Designing a minibinder against a HemS/ChuX domain protein

The target was the haemin-degrading HemS/ChuX domain-containing protein from Rhodobacterales.

Target sequence: MTDTHQFNTLVRRRKMNRLGAYRVVGAPHARRLAVAASDALFHGVRDRVLAVMLFVGNMGCIQIHSGPVQVLTLAGPWLNVMDARFNLHLRADHVAEVWAVFKPTKRGEALSVEAFDAQGALIYQCFGMRADRGGDPDAWAQLVAGLPA

Starting binder: GDDDDKIDVDVEISKDEIHLRIEIDLFGLESFEYKITVTNKEGLSLSVIIKVDYDKKSGEENIQIQISSNGEPDFDPDPDDDEAIIDIEVER

All structures and changes in binding described here were computed, not measured.

1. A84F left predicted binding unchanged from the starting design, which remained the reference. In binder strand 7, alanine had only grazed target I64, whereas phenylalanine lay against F55, I62 and I64. Binder I86 meanwhile lost target I62, so one hydrophobic contact may simply have replaced another.

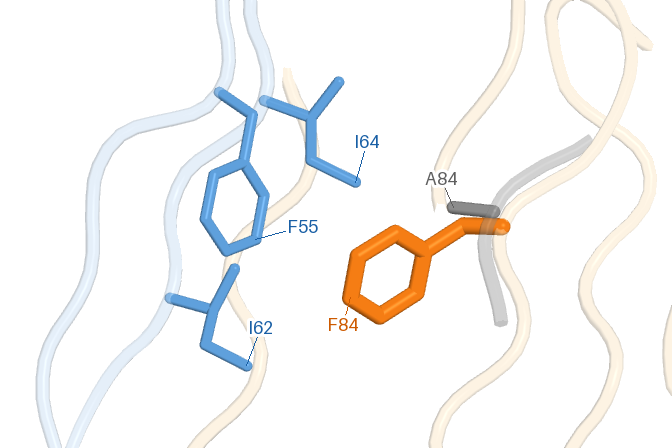
A84F beside target F55, I62 and I64, with the old side chain gray, the new one orange and target residues blue. The close-ups each come from a single predicted structure, whose polar contacts are dashed; the discussion ignores those that don't recur across predictions.

2. P73L with P79D, both in strand 6, reduced predicted binding. Leucine settled against target M59, which proline had hardly reached. P79 had rested on target M53, F55, Q125 and F127, but aspartate made no lasting contact, and the binder shifted. A charge probably suited this largely nonpolar patch poorly, although the pair did not isolate that effect.

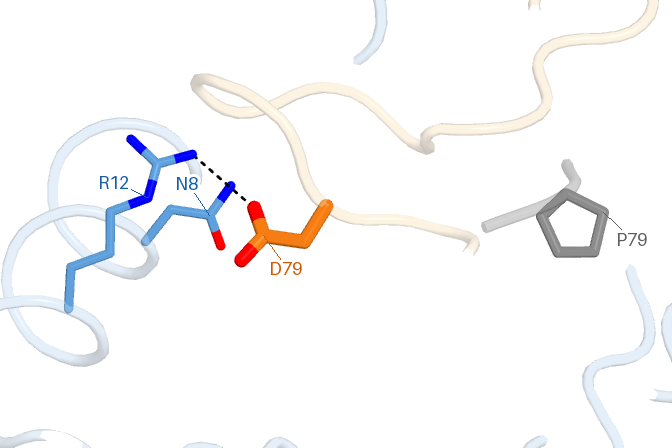
P79D near target N8 and R12, with the old binder laid onto the new pose.

3. D55W underperformed the reference by a wide margin in silico. The strand 4 aspartate had formed a salt bridge with target R85. Tryptophan still touched that arginine but could not pair with its charge. The binder moved, and its F27 left target S66 and M129. Lost charge pairing, added bulk or both may have been responsible.

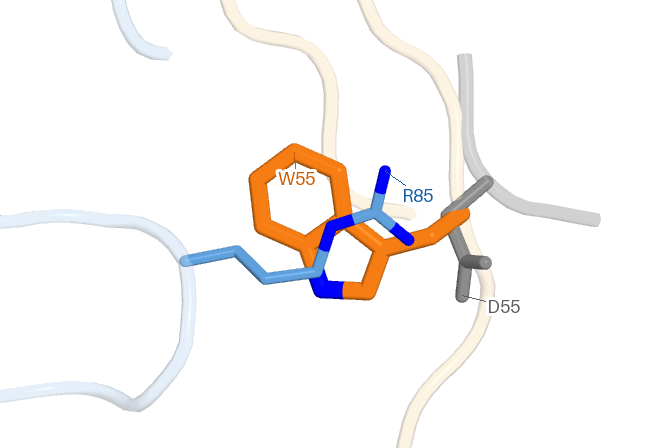
D55W beside target R85.

4. With D55Q and E60T, predicted binding was reduced. Glutamine stayed against target R85 without the salt bridge. In strand 5, the shorter threonine kept target H65 but gave up P68 and R85. Together with the previous variant, this suggested that R85 favored an acidic partner, though E60T may have contributed.

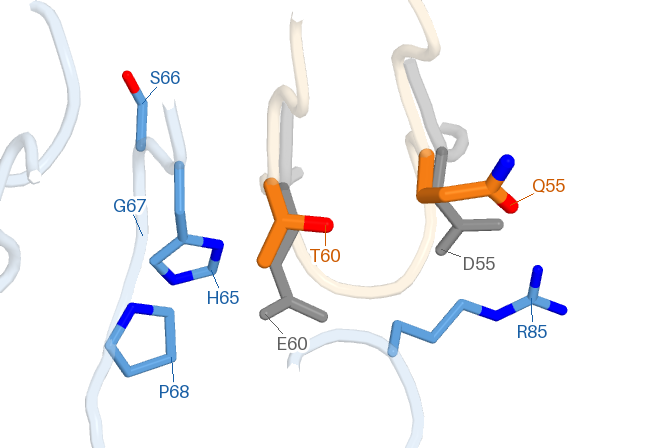
E60T and D55Q near target H65, S66, G67, P68 and R85.

5. F27W with E61T made no difference to predicted binding. At loop position 27, tryptophan retained target M129 and R133 while losing S66. In strand 5, threonine preserved the hydrogen bonding of E61 to target S66, a backbone interaction that requires no particular side chain.

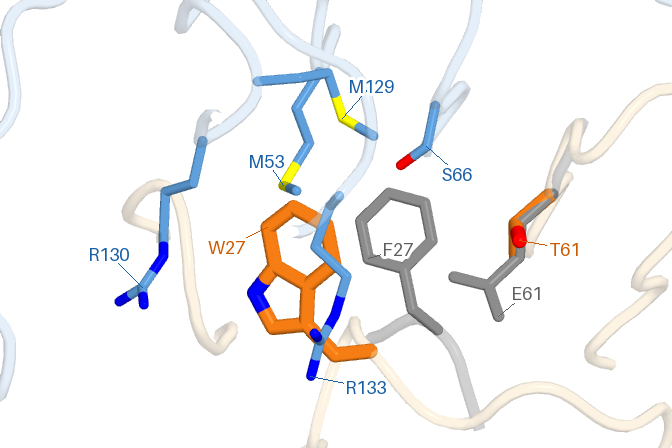
F27W and E61T near target M53, S66, M129, R130 and R133.

6. Predicted binding was unchanged by P79Y with D87S. Tyrosine covered target M53, F55 and F127 much as proline had, but missed Q125. In strand 7, serine dropped the contact between D87 and target R12. An aromatic ring appeared acceptable on the patch that aspartate had failed to engage.

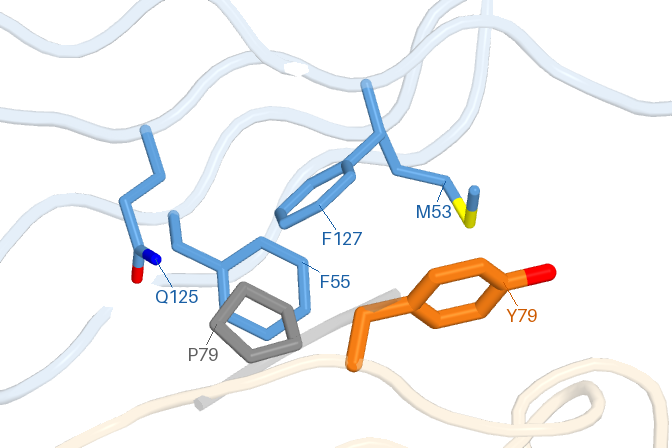
P79Y with target M53, F55, Q125 and F127.

7. P79Y with D81E also matched the reference in silico. Here tyrosine kept all of proline's partners, including target Q125. At loop position 81, glutamate lay against target R130 as aspartate had. Both edits largely preserved the local chemistry, which plausibly explained the result.

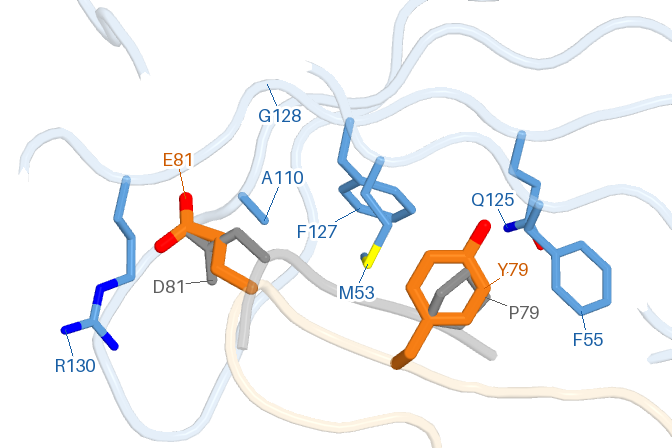
P79Y and D81E near target M53, F55, Q125, F127 and R130.

8. P73L alone left predicted binding unchanged. Leucine made fuller contact with target M59 than proline, while binder I67 stopped resting on target G60. Because this edit was tolerated by itself, P79D became the likelier cause of the decline in variant 2.

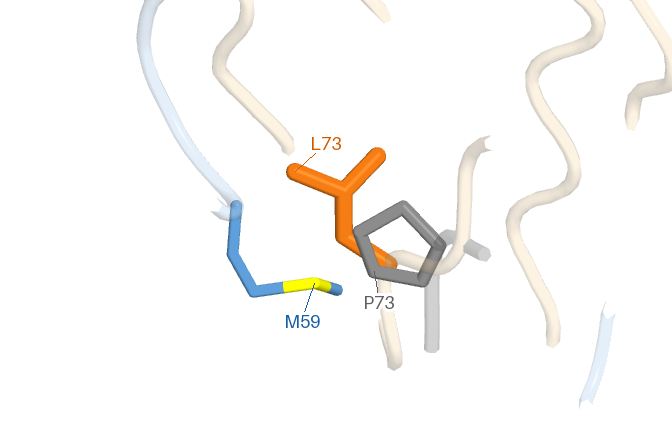
P73L beside target M59.

9. L26I performed on a par with the reference in silico. Isoleucine maintained this loop's hydrophobic contact with target M53, although the backbone hydrogen bond to target R133 disappeared. That bond also vanished in several other neutral variants, so it seemed dispensable.

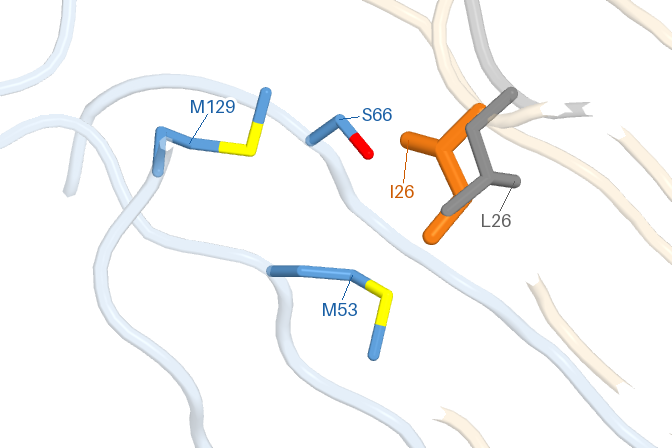
L26I near target M53, S66 and M129.

10. E60W with P73W greatly reduced predicted binding. W60 retained target H65, P68 and R85, added Q70 and D83, and removed an acid from beside the acidic D83. W73 lay against target M59 and G60 and hydrogen-bonded to the M59 backbone. These gains did not explain the decline, and the loss of binder contacts to target R133, G60 and N8 offered no clear answer. Touching more of the target did not guarantee a better prediction.

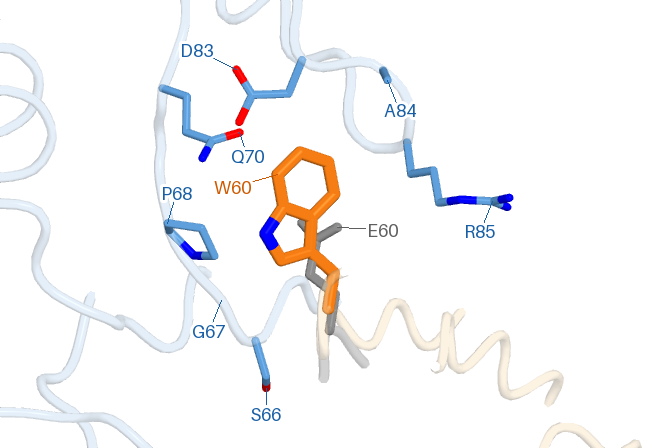
E60W near target S66, P68, Q70, D83 and R85.

11. Q66L with P77A improved predicted binding, and this variant became the reference. In strand 5, glutamine had only brushed target G60, whereas leucine sat against C61, a plausible nonpolar match. In strand 6, alanine preserved proline's contact with target F55 and its backbone hydrogen bond to R18. Neither edit was tried alone, so the credit belonged to the pair. Binder D78 lost target H5 and N8, suggesting that those contacts were not essential.

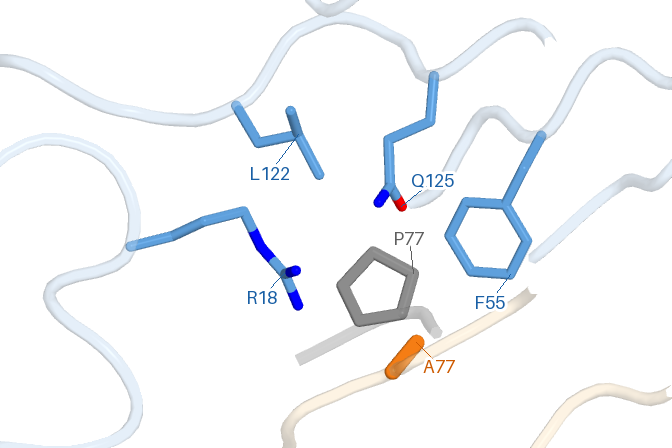
P77A near target R18, F55, L122 and Q125.

12. S58N with E91S left predicted binding level with the new reference. At loop position 58, serine had skimmed target R85, and asparagine only skimmed P68 and R85. In strand 7, serine lost glutamate's faint contact with target T9. Both positions seemed too peripheral for these edits to matter.

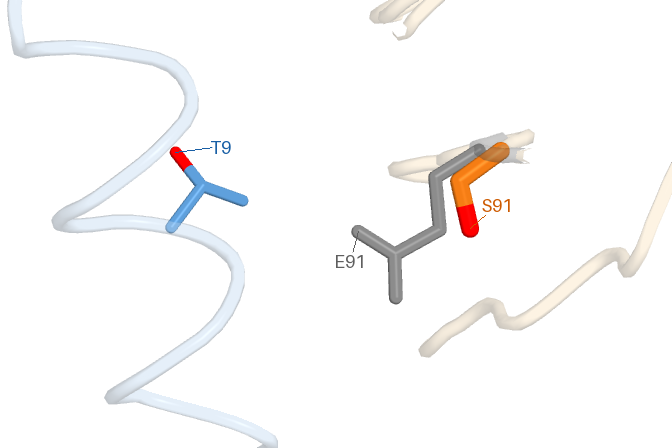
E91S near target T9.

13. The variant carrying F27M and D80Q underperformed in silico. Methionine kept target R133 but lost the contacts of the phenylalanine ring with S66 and M129. In strand 6, glutamine touched target T105 as aspartate had, while binder D82 lost its salt bridge to R133. Losing the ring, or an acid near a basic patch, could have explained the result.

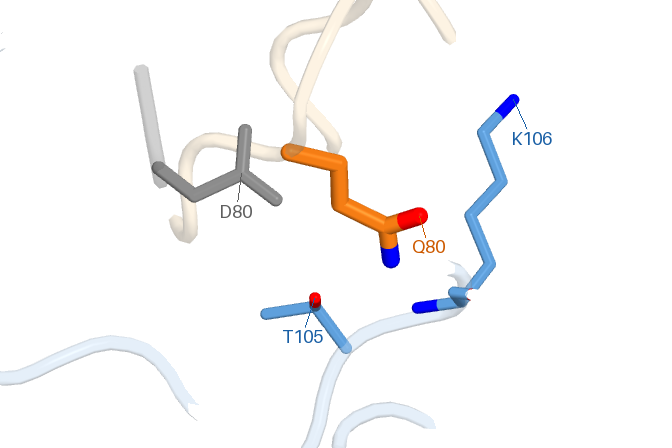
D80Q near target T105 and K106, with the old binder laid onto the new pose.

14. D78E left predicted binding unchanged. The longer strand 6 acid kept the salt bridge to target R18 and also reached K103. Binder A77, however, lost its backbone hydrogen bond to R18, possibly offsetting the gain. Either acid appeared suitable here.

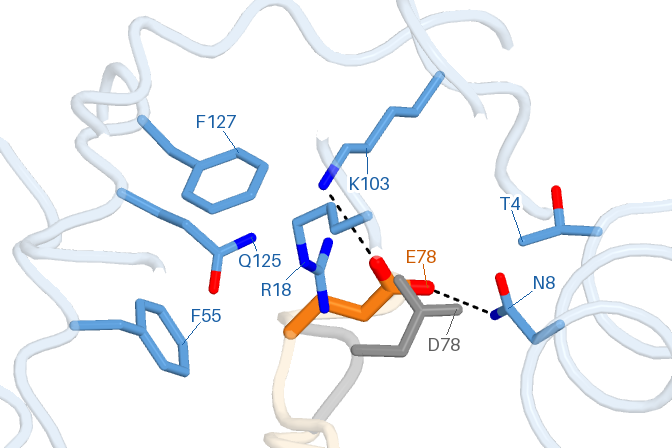
D78E near target N8, R18, F55, K103 and Q125.

15. Predicted binding fell sharply with N62Q and D82Q. In strand 5, Q62 kept asparagine's hydrogen bonds to target H65 and the R85 backbone, and also pressed against H65 and F86. In the loop, Q82 touched target R130 and hydrogen-bonded to D132, but the salt bridges to R107, R130 and R133 were gone, and the binder shifted. Neutralizing the partner of this arginine cluster was a likely cause, though the longer side chain at 62 could not be excluded.

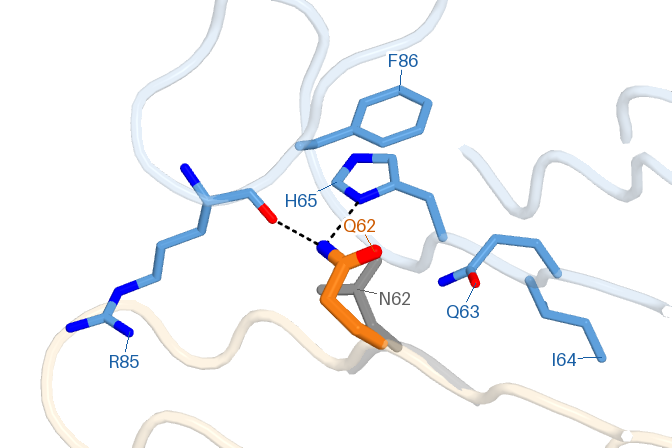
N62Q near target Q63, I64, H65, R85 and F86.

16. I63F markedly underperformed in silico. Phenylalanine retained the strand 5 backbone pairing with target I64 and added side-chain contact there. Elsewhere, binder L26 lost target M53 and R133, and binder D78 came close to the like-charged target E114. The ring may have been too bulky, disturbing the surrounding fit.

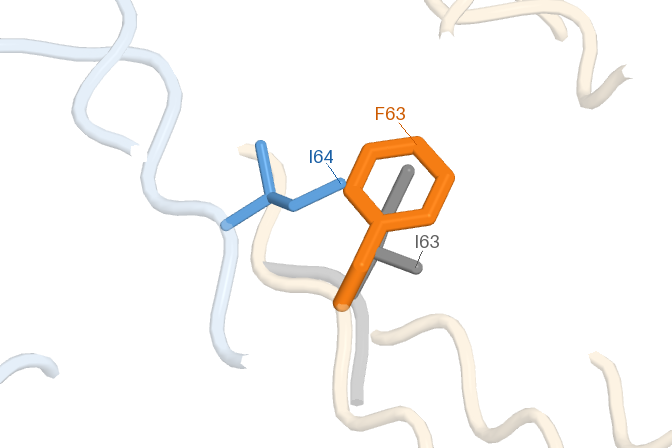
I63F beside target I64.

17. P73L, now made alongside Q66L and P77A, improved predicted binding and was kept. Leucine, like proline, only grazed target M59, so its own contact did not explain the gain. Nearby, binder F75 gained target G60, while A77 gained target I62 and a backbone hydrogen bond to Q125. Replacing the rigid proline may have let strand 6 settle differently. Since the same edit was neutral in variant 8, its benefit apparently depended on the earlier pair.

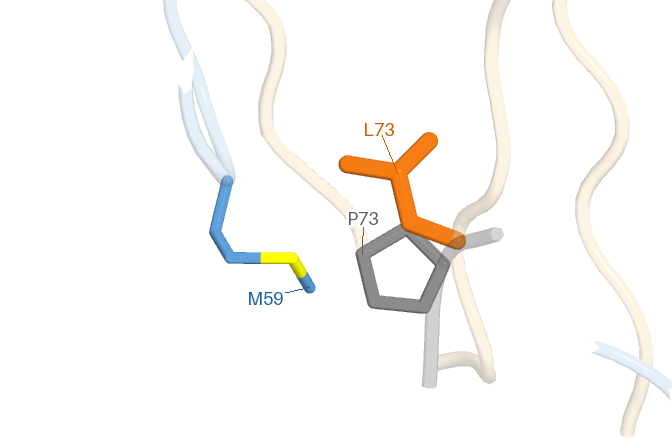
P73L beside target M59.

The best design carried Q66L, P73L and P77A. It far outperformed the start in silico, and its interface was predicted with confidence.

Final binder: GDDDDKIDVDVEISKDEIHLRIEIDLFGLESFEYKITVTNKEGLSLSVIIKVDYDKKSGEENIQILISSNGELDFDADPDDDEAIIDIEVER

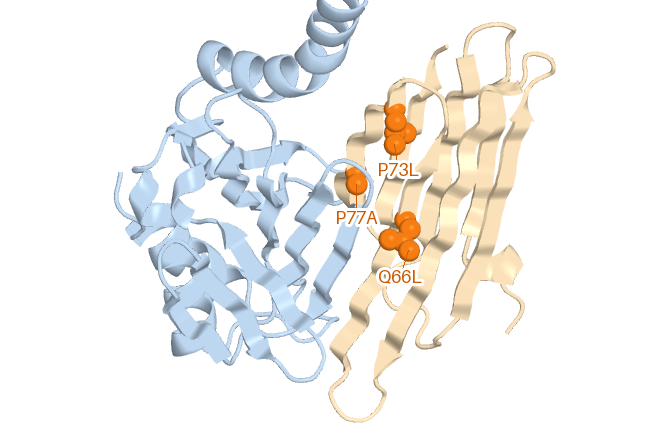
The final complex, with the target pale blue, the binder pale orange and side chains that differ from the start as orange spheres.

The predictions favored a binder that paired its strand edge with the target, joining the backbones of binder E61, I63, I65 and I67 to target S66, I64, I62 and G60. Nonpolar side chains flanked this pairing. Binder L66 met target C61, while F75, A77 and P79 together covered target F55, M59, I62 and F127. Leucine at binder position 73 helped once L66 and A77 were present. Position 79 accepted proline or tyrosine, position 26 leucine or isoleucine, and position 27 phenylalanine or tryptophan.

Around this core, the predictions favored acids facing the target's basic residues: binder D55 at R85, D76 and D78 at R18, and D81 and D82 at the cluster of R107, R130 and R133. They argued against tryptophan at binder position 55 and phenylalanine at 63. Less certainly, because the edits came in pairs, they also disfavored aspartate at 79, methionine at 27, tryptophans at both 60 and 73, and neutralizing D55 or D82.